The binding site on this target, an unannotated protein from an unclassified Rathayibacter (possibly a single domain of it), posed a mixed chemical problem. Its largely helical surface placed aliphatic side chains, a methionine and a tryptophan among polar and charged groups. A binder had to cover the former while leaving the latter with water or a hydrogen-bonding partner.

Target sequence: MGNVLGDLTLDLGWTPFLVESDVLSGWPELVGPDIAERTTAEGIADGTLTVLCESTAWATQLRMLGPEILTRLRAAFPEADITALKFRGPDQPSWKHGIRSVPGRGPRDTFG

Starting binder, a nanobody: QVQLVESGGGLVQAGGSLRLSCAASGSIFSTGVIGWYRQAPGKQRELVAAINYKDDIDYADSVKGRFTLSRDNAKNTVYLQMNSLKPEDTAVYYCNVLSFSSYWGQGTQVTVSS

Computed backbone of the complex, before any changes:
């Protein structure tokens, strides 16, 4: 029995890991299936939750909805101390040059 | 229940103008992001312009300077004024509202003839 979970949960190092895991797991229900299907919550660093978006269009719209999303996050996960959101689109420039029909196109310089 | 009513599409010659309208329910209008997407045959749906409740506006590079997005809060309506239309603007234009659910209109056809 090499499990040290008991000590780690009493050490605050385990508590922040559990809080982040709760946020990432809870992202789909928080934002609903339409947003969840096109996003991936990646992690929290320095109070900022980073979210990968399927396309630059989704990143644009979600940034514009950002204050409402942040309000929900802070209400649902106050212990996570989230103060900001970062929405990033895909950054794969070869999408435009190699594939014209790739769904959810990445950065503007890759498909127009 | 969210209701989206689109209008204003049609056939126009290159260089011409059209104005699209999208009316949305009041609660979604006041908190959501209202956008126009377009989809040409055989192509992916692309974002053309979007506006949020604070009147922050973003345009796709392909339409900047030619299209203007505006809203009338009294009518819960967003307008897309499309000027200097080109044949490549031919598409079905969809109104979209994003508020934690994504809602789409039926689409309105815009055809720009040469």
């Amino acid at each position: 029995m090499g499990n040290v979970l008991g000590d780690l949960t009493l050490d605050l190092g385990w508590t922040p890991f559990l809080v982040e895991s709760d946020v990432l797991s809870g992202w789909p229900e928080l934002v609903g299936p339409d947003i969840a299907e096109r996003t991936t919550a990646e992690g929290i660093a320095d109070g900022t939750l980073t979210v990968l978006c399927e396309s630059t269009a989704w990143a644009t719209q979600l940034r514009m909805l950002g204050p409402e999303i942040l309000t929900r996050l802070r209400a649902a996960f106050p212990e996570a101390d989230i103060t900001a959101l970062k929405f990033r689109g895909p950054d794969q420039p070869s999408w435009k040059h190699g594939i014209r029909s790739v769904p959810g196109r990445g950065p503007r310089d890759t498909f127009g | 229940q969210v209701q989206l009513v689109e209008s204003g599409g049609g056939l126009v010659q290159a260089g011409g103008s059209l104005r699209l309208s999208c009316a949305a329910s009041g609660s979604i209008f006041s908190t959501g992001v209202i956008g126009w997407y377009r989809q040409a045959p055989g192509k992916q749906r692309e974002l053309v312009a979007a506006i949020n409740y604070k009147d922050d506006i973003d345009y796709a590079d392909s339409v900047k300077g030619r299209f203007t997005l505006s809203r009338d809060n009294a009518k819960n309506t967003v307008y897309l004024q499309m000027n200097s239309l080109k044949p490549e603007d031919t598409a079905v234009y969809y109104c979209n509202v994003l508020s934690f659910s994504s809602y789409w209109g039926q689409g309105t056809q815009v055809t720009v003839s040469s």

Residues were numbered sequentially along each chain, not by an antibody scheme. All structures and outcomes were computed predictions, untested by experiment. Each round modified the parent sequence, the best design up to that point.

## Round 1: K54R/D58E

In the binder's CDR2, Lys54 had no stable contact with the target, while Asp58 rested against target Thr60. K54R/D58E was predicted to leave the binder holding the target more tightly, and the variant became the parent sequence. Arg54 also lacked a steady partner, but Glu58 reached target Met64 as well as Thr60. The extra methylene of glutamate may have helped cover the methionine, although neither change was tested alone.

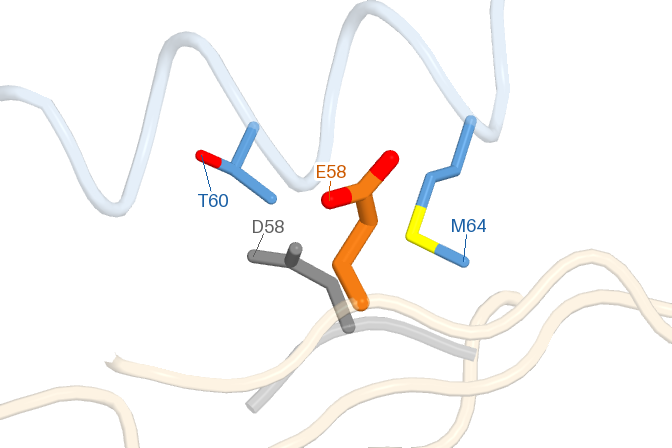
D58E beside target Thr60 and Met64, with the old side chain in gray, the new one in orange and target residues in blue. These views use one predicted model apiece and draw its polar contacts as dashes; the text counts only contacts that most of the models share.

## Round 2: S102M

Ser102 in CDR3 lay against target Asp34 and hydrogen-bonded to it through the backbone. Predicted binding after S102M was on par with that of the parent sequence, which was retained. Met102 kept those contacts and reached target Trp58, and the backbone of binder Val33 gained a hydrogen bond to target Gln61. The cost of ordering a flexible methionine may have offset the added contact.

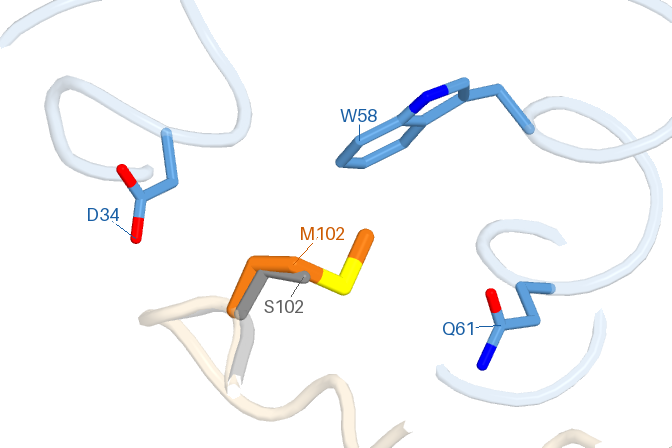
S102M with target Asp34, Trp58 and Gln61.

## Round 3: F100A/S102T

The ring of CDR3 Phe100 sat among target Val31, Glu68, Ile69 and Arg72, and Ser102 adjoined Asp34. Given F100A/S102T, the model expected greatly diminished binding. The variant could not be placed reliably on the target. Removing the ring probably left a nonpolar patch uncovered, though the contribution of Thr102 was not isolated.

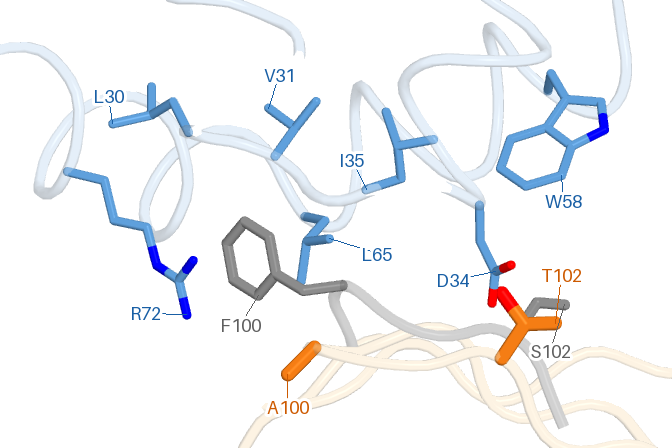
F100A/S102T laid onto the earlier design's pose, with target Leu30, Val31, Asp34, Ile35, Trp58, Leu65 and Arg72.

## Round 4: I51M/F100V

CDR2 Ile51 only grazed target Met64, whereas Phe100 spanned the patch from Val31 to Arg72. In the I51M/F100V mutant, computed target binding was sharply reduced. No dependable binding geometry emerged. Valine is hydrophobic but probably too short to replace the ring, and Met51 may also have contributed.

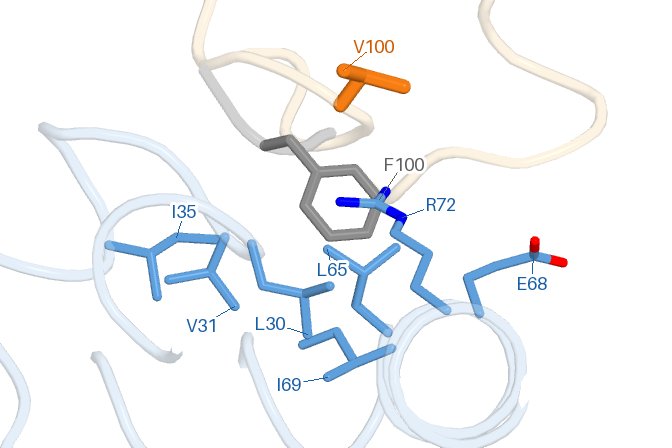
F100V with target Leu30, Val31, Ile35, Leu65, Glu68, Ile69 and Arg72.

## Round 5: S101H

CDR3 Ser101 made only slight contact with target Asp34. The predicted verdict on S101H was an equivalent binder, and the parent sequence stayed. His101 was just as peripheral, suggesting that the imidazole fitted without finding a useful partner.

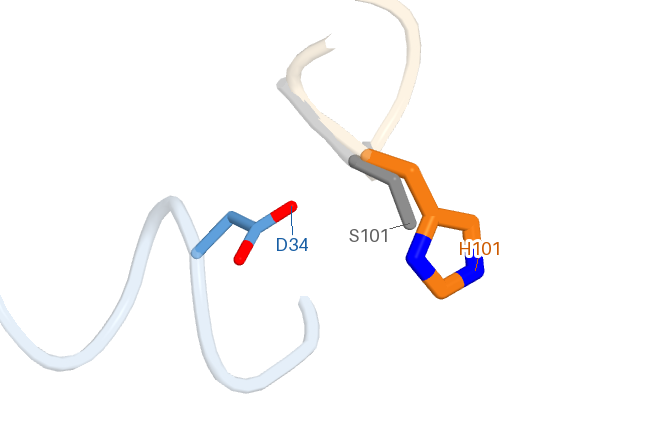
S101H near target Asp34, with the old binder laid onto the new pose.

## Round 6: L98I/S101N

CDR3 Leu98 nestled among target Ile35, Trp58, Gln61, Leu62 and Leu65, while Ser101 brushed Asp34. The L98I/S101N variant showed reduced binding in the model. Ile98 no longer reached Ile35, and Asn101 remained marginal. Binder Tyr53 lost its hydrogen bond to target Glu68, although new ones joined the Val33 backbone to Gln61 and Ser102 to Asp34. Branching nearer the backbone may have made isoleucine a poorer fit for this hollow, but the changes were not separated.

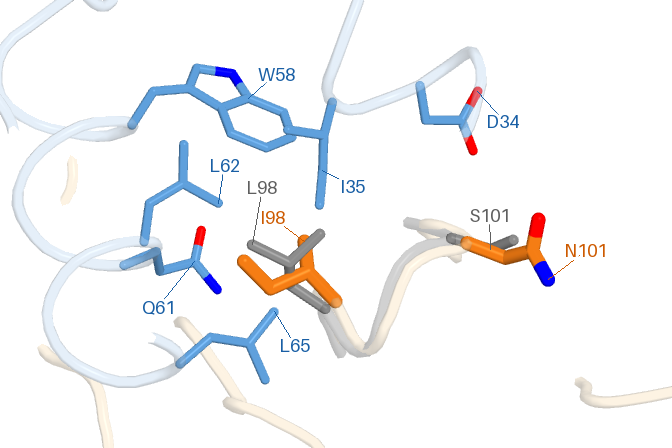
L98I/S101N with target Asp34, Ile35, Trp58, Gln61, Leu62 and Leu65.

## Round 7: F100Y

This change added a hydroxyl to binder Phe100, the ring contacting target Val31, Glu68, Ile69 and Arg72. F100Y was predicted to leave the binder holding the target far less tightly. Tyr100 retained only Arg72, and the bond from binder Tyr53 to Glu68 disappeared. The hydroxyl, which is costly to bury without a partner, probably kept the ring from seating against the aliphatic residues.

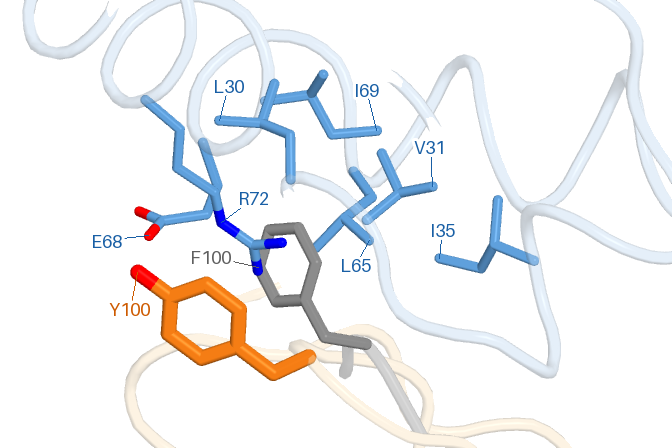
F100Y with target Leu30, Val31, Ile35, Leu65, Glu68, Ile69 and Arg72.

## Round 8: V33L

CDR1 Val33 fitted against target Gln61, Met64 and Leu65. Modelled binding after V33L was far worse than that of the parent sequence. The model found no convincing arrangement of the complex. Valine already met the helix directly, so a longer side chain probably held the surfaces apart.

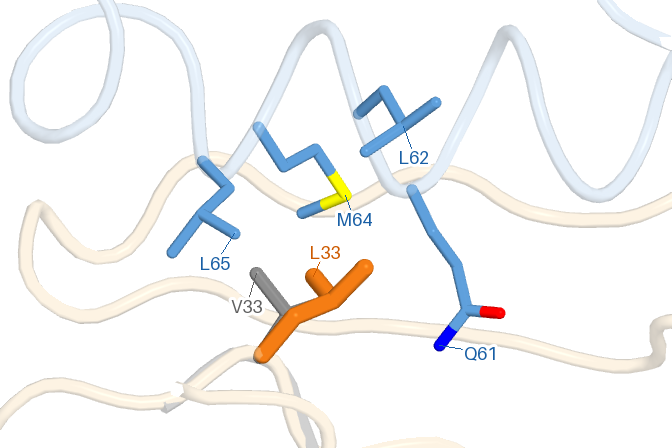
V33L laid onto the earlier design's pose, with target Gln61, Leu62, Met64 and Leu65.

## Round 9: S102A

This change removed the hydroxyl from binder Ser102, beside target Asp34. Given S102A, the model expected essentially unaltered binding, and the parent sequence was kept. Ala102 preserved the contact and the backbone hydrogen bond, so the hydroxyl appeared dispensable. At target Gln61, the Val33 backbone gained a hydrogen bond while binder Tyr37 lost its close packing.

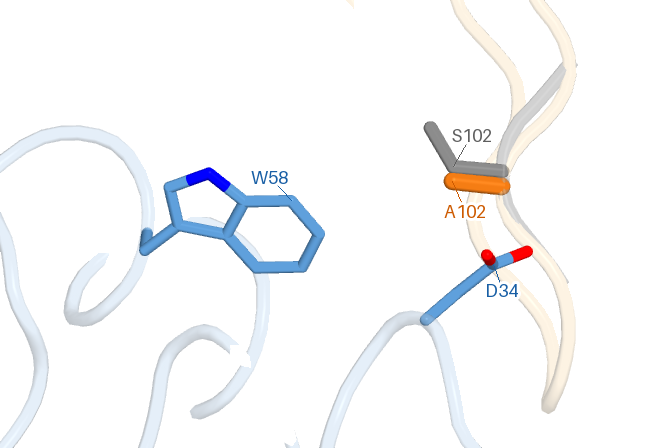
S102A with target Asp34 and Trp58.

## Round 10: V33F

An aromatic ring replaced binder Val33, which faced target Gln61, Met64 and Leu65. In the V33F mutant, predicted target binding was severely diminished. As with leucine, the complex could not be modelled with confidence, consistent with a space too shallow for larger hydrophobic residues.

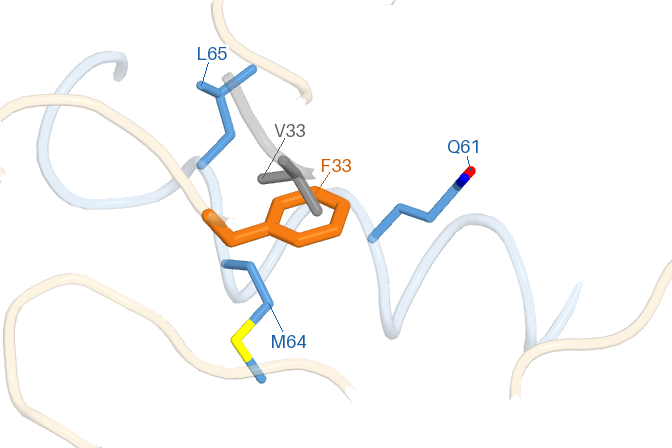
V33F with target Gln61, Met64 and Leu65.

## Round 11: Y53S

CDR2 Tyr53 leaned on target Glu68 and hydrogen-bonded to it. The predicted verdict on Y53S was an improved binder, which became the parent sequence. Ser53 kept the hydrogen bond without the ring contact. Its neighbour Arg54 now formed a salt bridge with Glu68 and a hydrogen bond to the backbone of target Met64. Removing the ring may have let the loop settle closer to the helix.

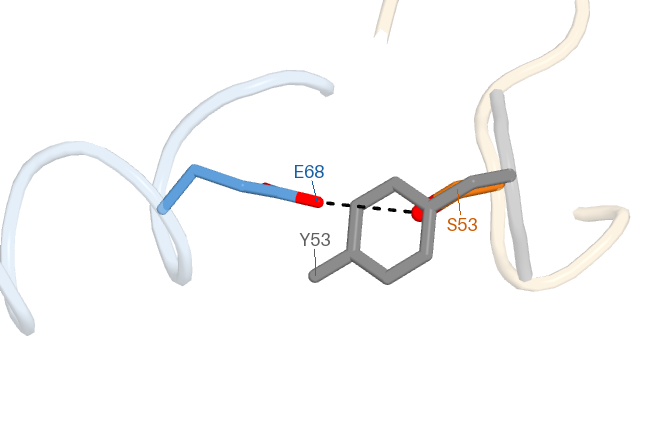
Y53S near target Glu68, with the old binder laid onto the new pose.

## Round 12: I51F

Binder Ile51 had only glancing contact with target Met64. The I51F variant showed reduced binding in the prediction. Phe51 was equally marginal, so the contacts did not explain the loss. This position usually points into the nanobody fold, where a ring might have disturbed CDR2.

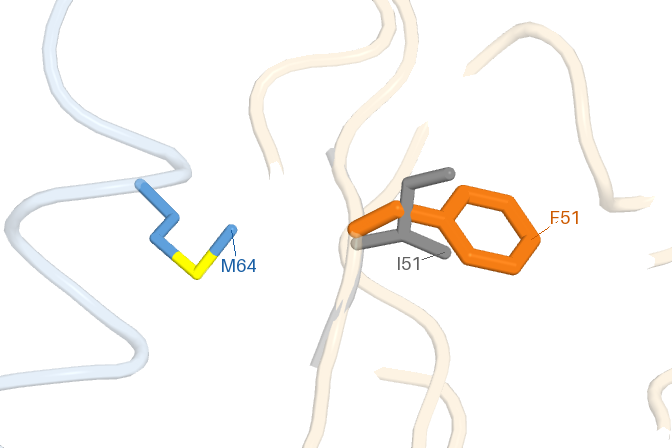
I51F near target Met64.

## Round 13: A50W/S99L

CDR2 Ala50 abutted target Met64, and CDR3 Ser99 lightly touched Ile35 and Leu65. A50W/S99L was expected to leave the binder attached far less tightly. No trustworthy placement was obtained. Both changes added bulk, and an indole at the close approach to Met64 was a plausible obstruction, but either could have been responsible.

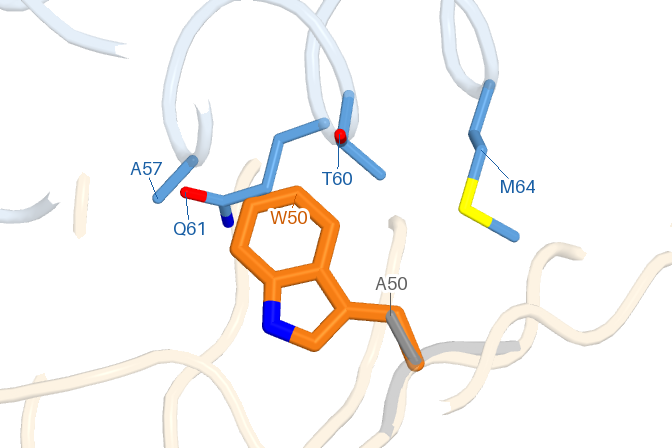
A50W laid onto the earlier design's pose, with target Ala57, Thr60, Gln61 and Met64.

## Round 14: F100L

Leucine replaced binder Phe100 at the patch formed by target Val31, Glu68, Ile69 and Arg72. Computed binding after F100L fell far below that of the parent sequence. Like tyrosine, leucine contacted only Arg72. Neither hydrophobicity nor aromaticity alone sufficed, suggesting that the site needed the flat, wholly nonpolar shape of a phenyl ring.

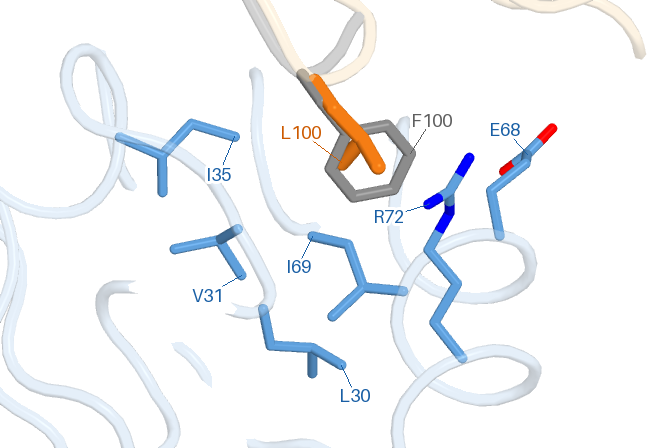
F100L with target Leu30, Val31, Ile35, Glu68, Ile69 and Arg72.

## Round 15: S102I

Binder Ser102 still met the target only at Asp34. Given S102I, the model expected improved binding, and this variant became the parent sequence. Ile102 kept the Asp34 contacts and extended to target Arg38 and Trp58. Binder Trp104 also settled against Trp58, and the Val33 backbone bonded to Gln61, while Leu98 lost contact with Trp58 and Tyr37 its packing against Gln61.

The Val33 bond had also appeared in variants with no predicted gain, so it was an unlikely explanation. More probably, isoleucine covered Trp58 and the aliphatic stem of Arg38 with more surface than alanine and less flexibility than methionine.

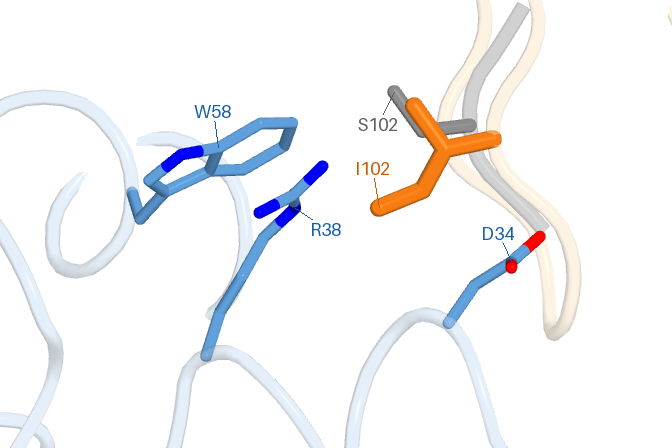
S102I with target Asp34, Arg38 and Trp58.

## Round 16: R54Y

Binder Arg54 lay against target Pro67, hydrogen-bonded to the Met64 backbone and formed a salt bridge with Glu68. In the R54Y mutant, predicted target binding was preserved, and the parent sequence stayed. Tyr54 kept only the Pro67 contact. Either the ring compensated by stacking on proline or the polar bonds offered little over hydration, which cautioned against crediting round 11 to the salt bridge alone.

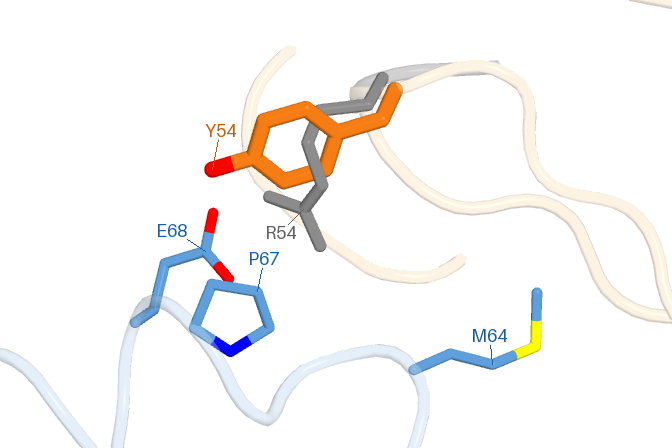
R54Y with target Met64, Pro67 and Glu68.

## Round 17: V33L/N52I

Binder Val33 contacted target Gln61, Met64 and Leu65, with a backbone hydrogen bond to Gln61. CDR2 Asn52 lay against Met64 and bonded to its backbone. The predicted verdict on V33L/N52I was a severely impaired binder. Its position on the target was uncertain. Isoleucine could not supply the side-chain hydrogen bond of asparagine, but V33L alone had been similarly damaging, so the cost of N52I remained unknown.

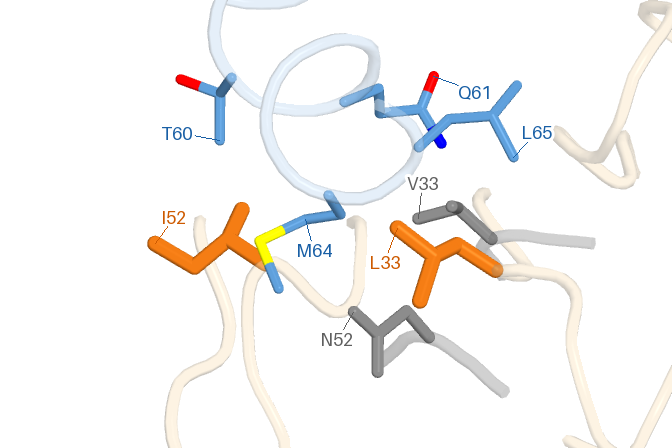
V33L/N52I with target Thr60, Gln61, Met64 and Leu65.

## Round 18: L98N/I102T

Binder Leu98 contacted target Ile35, Gln61, Leu62 and Leu65, while Ile102 covered Asp34, Arg38 and Trp58. The L98N/I102T variant showed greatly reduced binding in the model. Asn98 touched Trp58 and hydrogen-bonded to Gln61 but left the aliphatic residues, and Thr102 kept only its Asp34 contacts. Binder Val33 lost its hold on Gln61, and Tyr37 its contact with target Ala57. The new hydrogen bond probably could not repay the nonpolar burial lost across both positions.

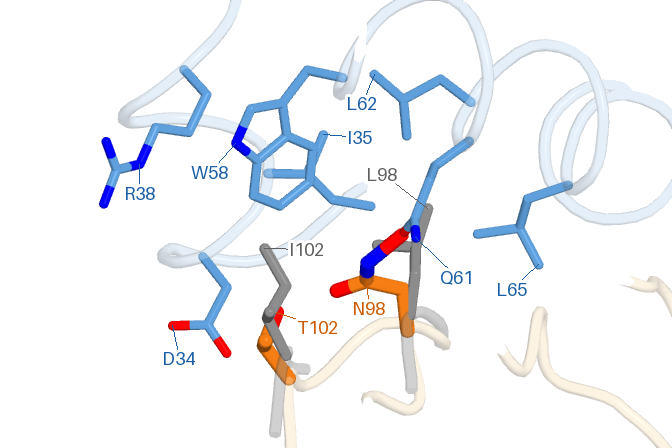
L98N/I102T with target Asp34, Ile35, Arg38, Trp58, Gln61, Leu62 and Leu65.

## Round 19: S101Y

Binder Ser101 sat at the interface edge, just brushing target Asp34. S101Y was predicted to leave the binder holding the target much less tightly. Tyr101 lay against target Pro33, and Phe100 gained contact with Gly32 but lost Glu68. In CDR2, Arg54 lost its bond to the Met64 backbone and Glu58 its contact with Thr60. Unlike the smaller histidine, tyrosine found a new surface, and reaching it may have shifted the binder away from established contacts.

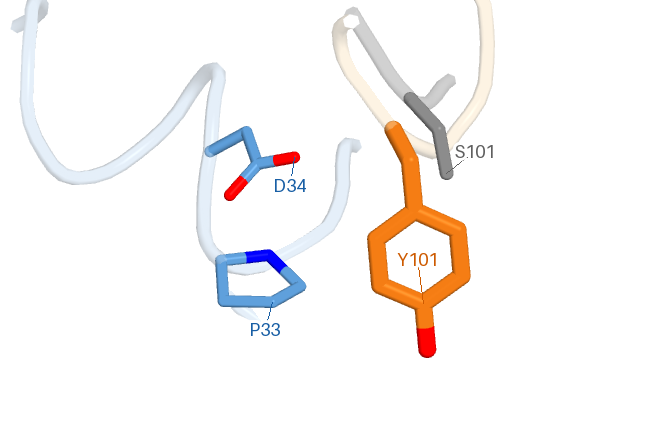
S101Y with target Pro33 and Asp34.

## The final design

The best design overall came from round 15 and carried Y53S/K54R/D58E/S102I. Its interface was modelled with confidence, and its predicted binding was far better than that of the starting nanobody.

Final sequence: QVQLVESGGGLVQAGGSLRLSCAASGSIFSTGVIGWYRQAPGKQRELVAAINSRDDIEYADSVKGRFTLSRDNAKNTVYLQMNSLKPEDTAVYYCNVLSFSIYWGQGTQVTVSS

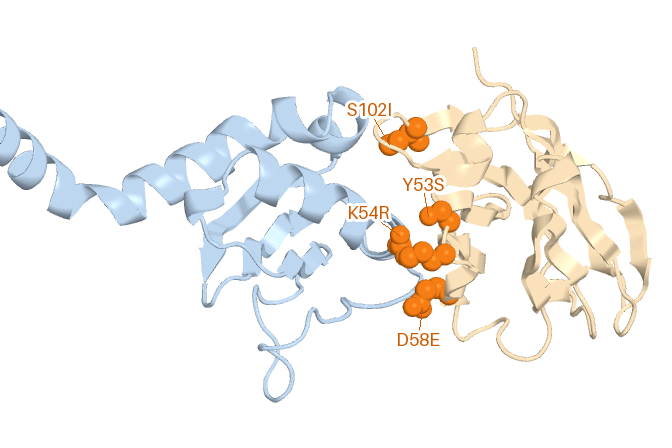
The final complex, with the target in pale blue, the binder in pale orange and side chains that differ from the start as orange spheres.

## What the target favored

The predictions favored a closely fitted nonpolar core: binder Phe100 against target Val31 and Ile69, Leu98 among Ile35, Leu62 and Leu65, and a compact Val33 against Gln61, Met64 and Leu65. Framework Tyr37 and CDR3 Asn96 hydrogen-bonded to target Gln61, and Leu47 contacted Ala57 and Thr60, though these binder positions were never varied. Binder Ala50 and Asn52 met Met64 and were changed only in pairs.

Predicted gains came around this core, from a small polar residue at binder position 53 facing Glu68, a branched hydrophobic residue at 102 over Trp58 and Arg38, and the pairing of Arg54 with Glu58. Position 54 also accepted tyrosine. The predictions argued against enlarging Val33, replacing Phe100 even conservatively, or placing phenylalanine at 51 or tyrosine at 101. With less certainty, because the changes were combined, they also disfavored bulk at 50 and 99 and reshaped or polar side chains at 98.